# Tuning a nanobody against a Roadblock/LAMTOR2 protein

The target is a Roadblock/LAMTOR2 domain-containing protein from a Bacillota bacterium.

Target sequence: MDYKVMLDGTLKKVEGVLTVSFCGVDGLGIANSTYPVLPPNLEIGDAQVATFIVHKRDSLKQIGVEGFVEDITIAGRYVVLIRMVSDDYFVSMICSQLVNIKKARYHLFLLAEQLKREIT

Starting nanobody, numbered sequentially along the chain: QVQLVESGGGLVQAGGSLRLSCAASGNLSKLYRMGWYRQTPGSQRELVATIAMAKGGSAGNTNYVDSVKGRFTISGDNAKNTVYLQMSSLKPEDTAVYYCNLKLLKPRGSPGDNYWGQGTQVTVSS

Every structure and binding outcome here is a computed prediction, not a measurement.

1. The first mutant is Arg33→Lys/Ser58→Met. The binder's Arg33, in CDR1, forms a salt bridge with target Asp26 and leans on Leu28, while Ser58, in CDR2, grazes target Met1, Asp2 and Tyr3. The pair is predicted to strongly disfavor binding. No reliable bound arrangement emerges, and this mutant alone cannot tell us which swap is responsible.

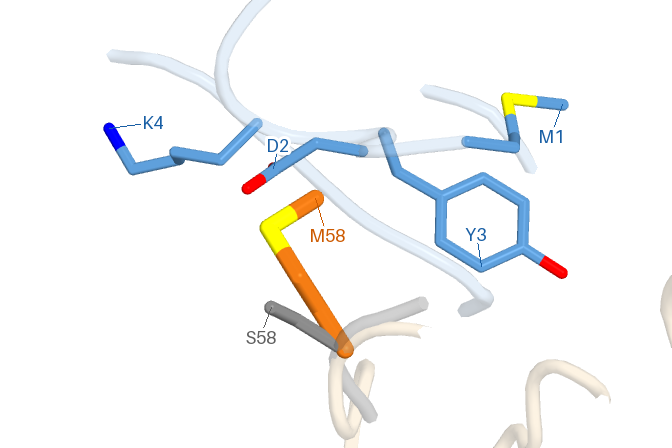
Ser58→Met laid onto the earlier pose near target Met1, Asp2, Tyr3 and Lys4, with the old side chain gray, the new one orange and target residues blue. Dashes in these pictures mark polar contacts in a single prediction; the text counts only contacts that most of the models share.

2. Leu105→Ala/Arg108→Ser changes CDR3, where Leu105 rests against target Ile30 and Tyr89 and Arg108 brushes Asp87. With both present, predicted binding appears diminished. Ala105 touches Tyr89 and Ile119 but misses Ile30, and Ser108 skims Asp87 and Asp88. The binder's Pro107 also loses target Ile119, and its Asp113 sits close to the like-charged target Asp88. Thinner hydrophobic contact and charge repulsion could both contribute.

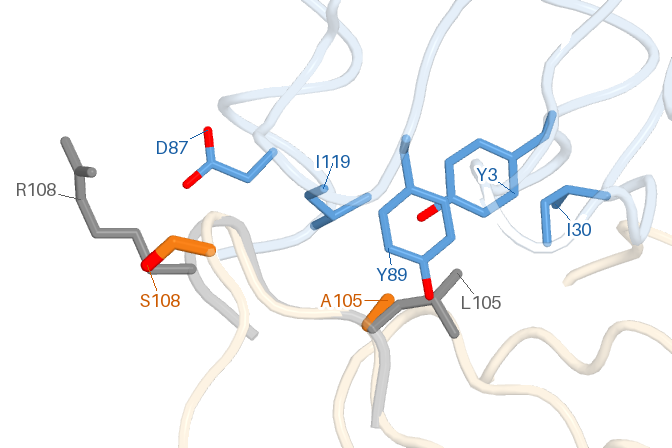
Leu105→Ala/Arg108→Ser with target Tyr3, Ile30, Asp87, Tyr89 and Ile119.

3. Pro111→Ser alters a CDR3 residue with no consistent target contact. The swap is predicted to render the binder less potent. Serine makes no lasting contact either, so the interface offers no explanation, though proline may help by restraining the loop.

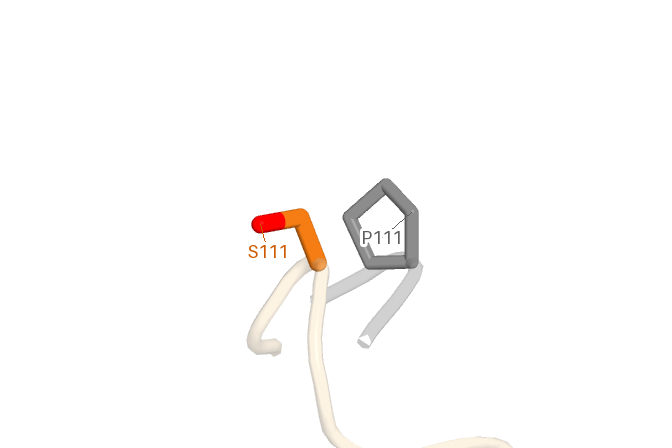
Pro111→Ser, with no target residue near enough to draw.

4. Ser58→Leu returns to the CDR2 serine beside the target's first three residues. With leucine there, the binder's hold is expected to loosen sharply, and the model cannot settle on a complex. Even a lightly touching residue can matter: perhaps this spot lacks room for a larger side chain, or serine supports the loop's shape.

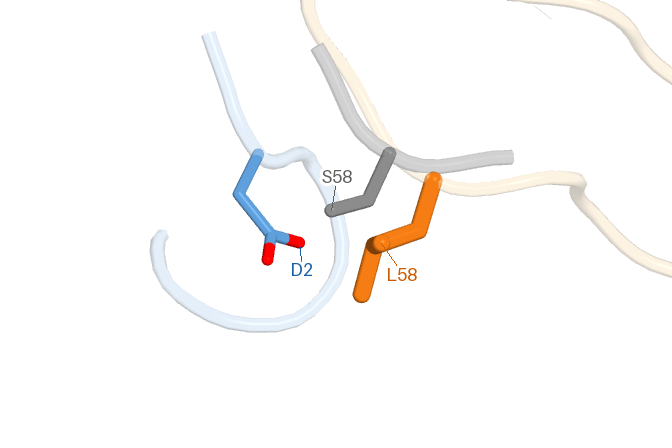
Ser58→Leu beside target Asp2.

5. Met53→Tyr replaces a CDR2 residue that has no regular partner on the target. Carrying it, the binder is predicted to bind worse than the running best, still the starting design. Tyrosine finds no partner either, although the binder's Lys30 gains a salt bridge with target Glu118. These contacts do not account for the decline.

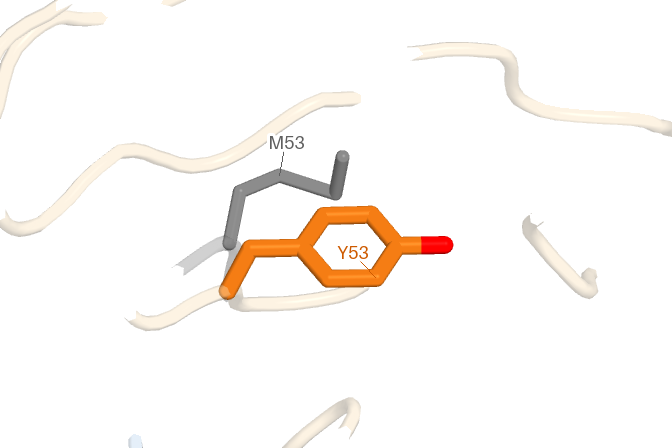
Met53→Tyr, with no target residue within drawing range.

6. Arg33→Lys now comes alone, at the residue that meets target Asp26 and Leu28. This CDR1 swap heavily disfavors binding in the model, leaving no trustworthy pose. It is therefore enough to produce a drop like the first mutant's. Positive charge evidently does not suffice, and arginine's broad, flat tip may offer a fit that lysine cannot.

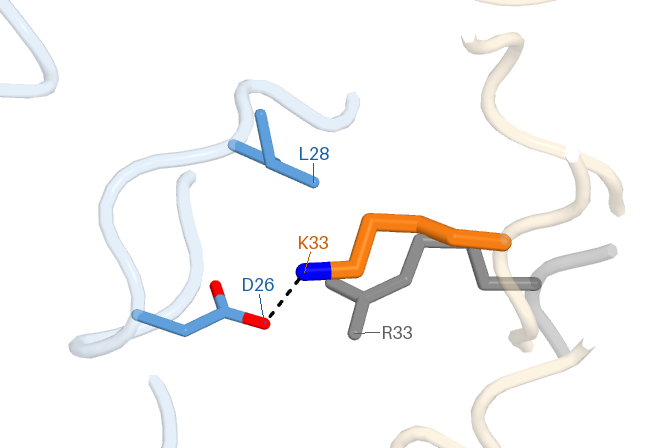
Arg33→Lys with target Asp26 and Leu28.

7. Leu31→Ile changes a CDR1 side chain nestled against target Tyr3 and Ile119. In its presence, predicted binding appears greatly diminished, with no dependable docking. The two residues are equal in size and similarly greasy, so shape is the likely issue. Isoleucine branches closer to the backbone, which could crowd the loop or spoil the fit.

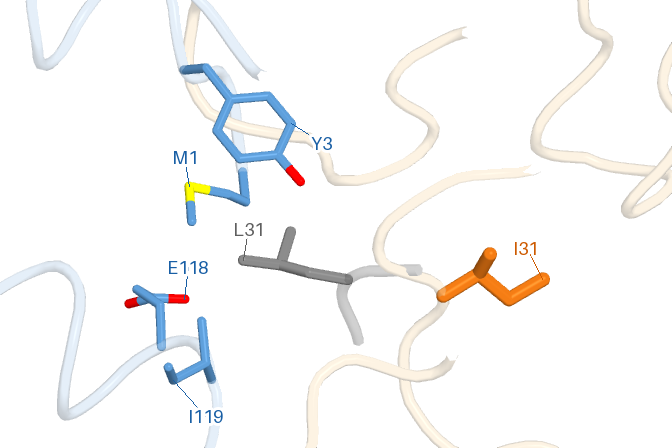
Leu31→Ile laid onto the earlier pose, with target Met1, Tyr3, Glu118 and Ile119.

8. Arg33→Ser/Gly56→His replaces the arginine facing target Asp26 and Leu28, along with a CDR2 glycine that just reaches target Met1. Together they render the binder far less potent in the prediction, and no convincing complex forms. Serine may leave too much of Leu28 uncovered, or histidine may strain a turn that needs glycine. The two effects cannot be separated here.

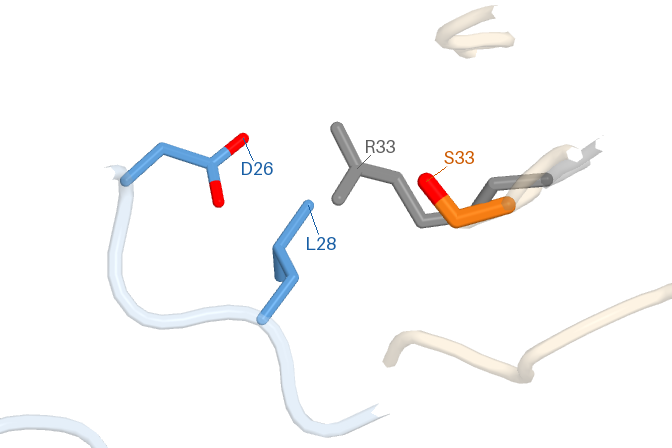
Arg33→Ser with target Asp26 and Leu28.

9. Ser58→Asp puts a negative charge where serine lightly meets target Met1, Asp2 and Tyr3. Provided it is present, the modelled hold loosens drastically, and the pose is uncertain. Repulsion from Asp2 is possible, but neutral leucine also fared badly. A need for serine's small size or its effect on the backbone would fit both results.

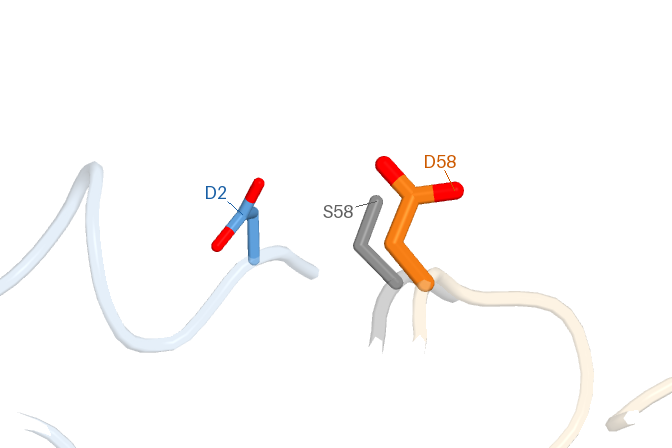
Ser58→Asp beside target Asp2.

10. Leu105→Ile reshapes the CDR3 side chain lying against target Ile30 and Tyr89. Carrying it, the binder is predicted to bind better than the running best, and the swap is kept. Isoleucine retains both contacts and adds Ile119. It seems to span this hydrophobic patch more fully than leucine, which missed Ile119, or the second mutant's alanine, which missed Ile30.

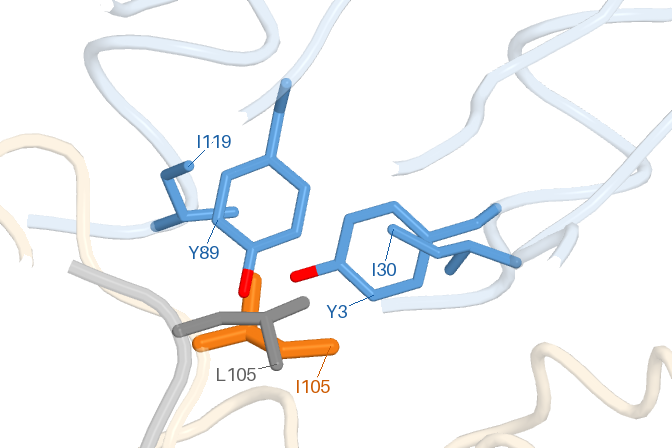
Leu105→Ile with target Tyr3, Ile30, Tyr89 and Ile119.

11. Pro107→Ala acts on a CDR3 proline whose backbone hydrogen-bonds to target Ser86 and which touches Ile119 and Thr120. The swap is predicted to favor binding and joins the running best. Alanine gives up Ser86 and Thr120 but stays against Ile119 and forms a backbone-to-backbone hydrogen bond with it. Unlike proline, alanine has a backbone NH to donate, which may explain the gain.

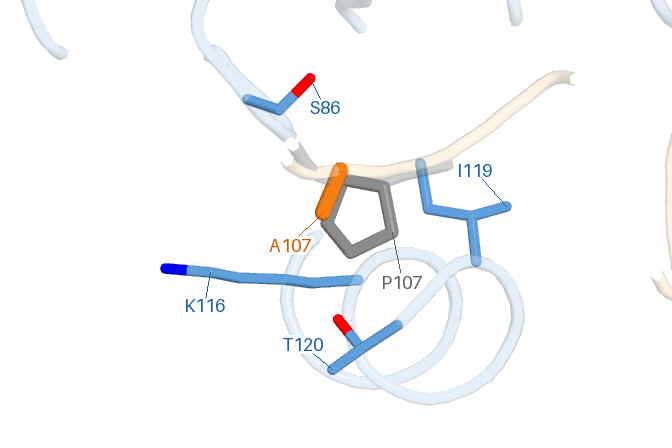
Pro107→Ala with target Ser86, Lys116, Ile119 and Thr120.

12. Arg33→Phe/Lys55→Leu replaces the arginine paired with target Asp26 and resting on Leu28, plus a CDR2 lysine at the fringe of target Met1. With both, predicted binding appears enhanced, and the pair is carried forward. Phe33 lies across Leu28, Gly29 and Ile30, while Leu55 still only brushes Met1. The binder's Lys103 takes over the Asp26 salt bridge, and its Ala59 gains contact with Ile30. A broad, flat side chain may be what position 33 needs, which would suit arginine and phenylalanine over lysine and serine. Neither swap appears alone, however, so the credit stays with the pair.

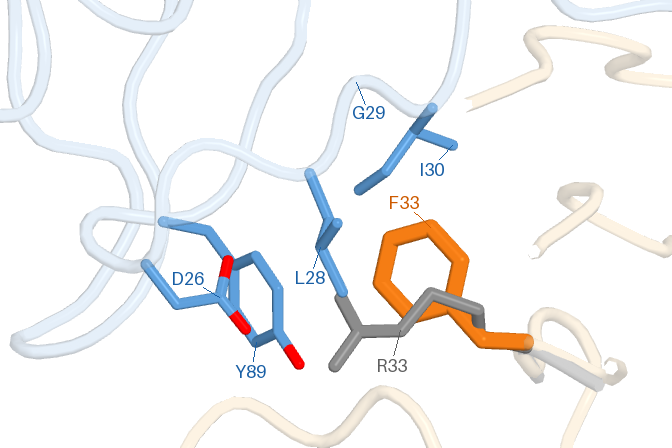
Arg33→Phe with target Asp26, Leu28, Gly29, Ile30 and Tyr89.

13. Thr50→Val trades a hydroxyl for a methyl at a CDR2 residue in slight contact with target Leu28. It renders the binder neither more nor less potent in the model, and is not kept. Valine meets Leu28 just as lightly, probably because the two shapes are so alike. The binder's Asn61 loses a hydrogen bond to target Asn32 at no evident net cost.

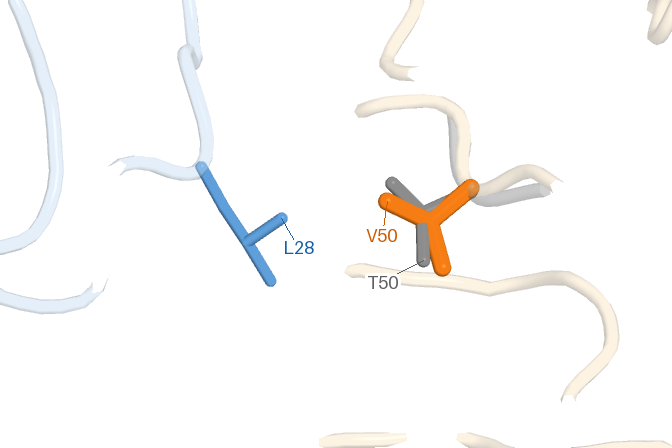
Thr50→Val beside target Leu28.

14. Ala59→Trp enlarges a CDR2 residue tucked against target Tyr3 and Ile30. With tryptophan there, the hold is expected to loosen. The new side chain finds no stable contact, and three backbone hydrogen bonds disappear: binder Gly56 to target Met1, and binder Ser58 to Met1 and Tyr3. The ring is probably too large for alanine's niche and displaces the loop from the target's N-terminus.

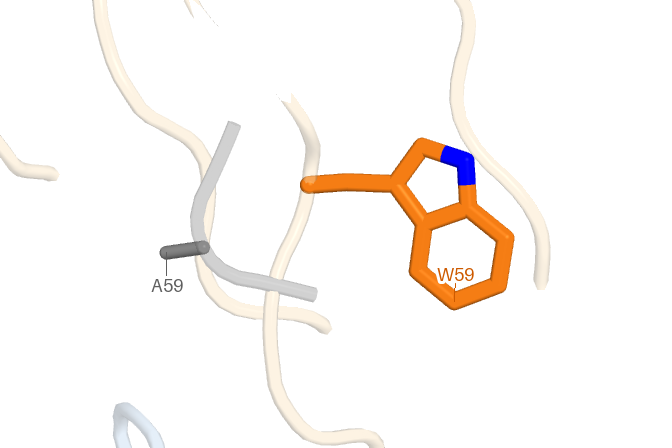
Ala59→Trp with the old binder laid onto the new pose, and no target residue near enough to draw.

15. Gly109→Ser adds a side chain to a CDR3 residue that now only skirts target Asp88. Carrying it, the binder is predicted to bind like the running best, so glycine stays. Serine does hydrogen-bond to Asp88, but at the edge of the interface such a bond may simply replace one with water.

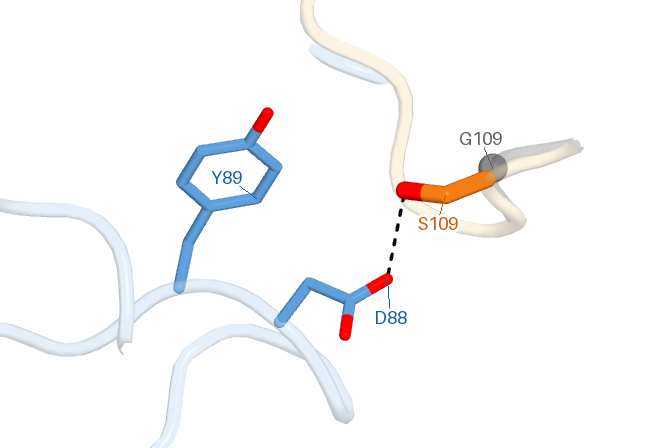
Gly109→Ser with target Asp88 and Tyr89.

The best design overall is the twelfth mutant, which differs from the start by Arg33→Phe/Lys55→Leu/Leu105→Ile/Pro107→Ala. Its predicted binding is far better than the starting nanobody's, and its interface is modelled with confidence.

Final sequence: QVQLVESGGGLVQAGGSLRLSCAASGNLSKLYFMGWYRQTPGSQRELVATIAMALGGSAGNTNYVDSVKGRFTISGDNAKNTVYLQMSSLKPEDTAVYYCNLKLIKARGSPGDNYWGQGTQVTVSS

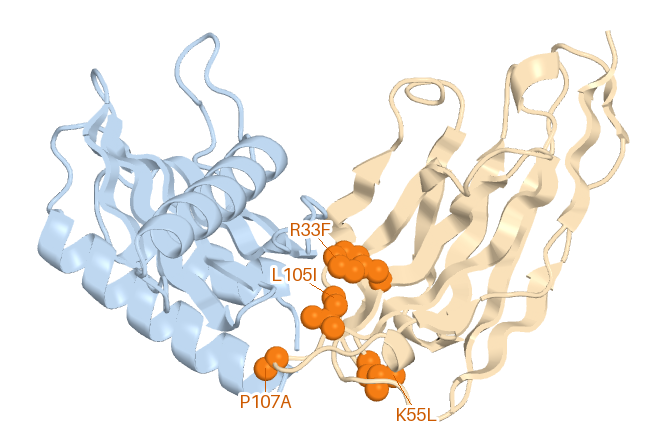
The final complex, with the target pale blue, the binder pale orange and the side chains that differ from the start as orange spheres.

So what does this target want? The predictions favor well-fitted hydrophobic side chains around its Ile30. On the binder, Leu31 meets target Tyr3, Phe22 and Ile30, flat Phe33 covers Leu28 through Ile30, and branched Ile105 links Ile30, Tyr89 and Ile119. Small alanines at binder positions 52, 54 and 59 fill in against Ile30 and Tyr3.

Backbone hydrogen bonds surround this core in the model. Binder Gly56 and Ser58 pair with the target's N-terminus, framework Asn61 with Ile30, and Ala107 with Ile119. Two binder lysines add salt bridges, Lys30 to target Glu118 and Lys103 to Asp26.

The predictions argue against isoleucine at binder position 31, lysine at 33, leucine or aspartate at 58, and tryptophan at 59. They also favor leaving Met53 and Pro111 in place, though neither steadily touches the target. Valine at 50 and serine at 109 bring no predicted gain.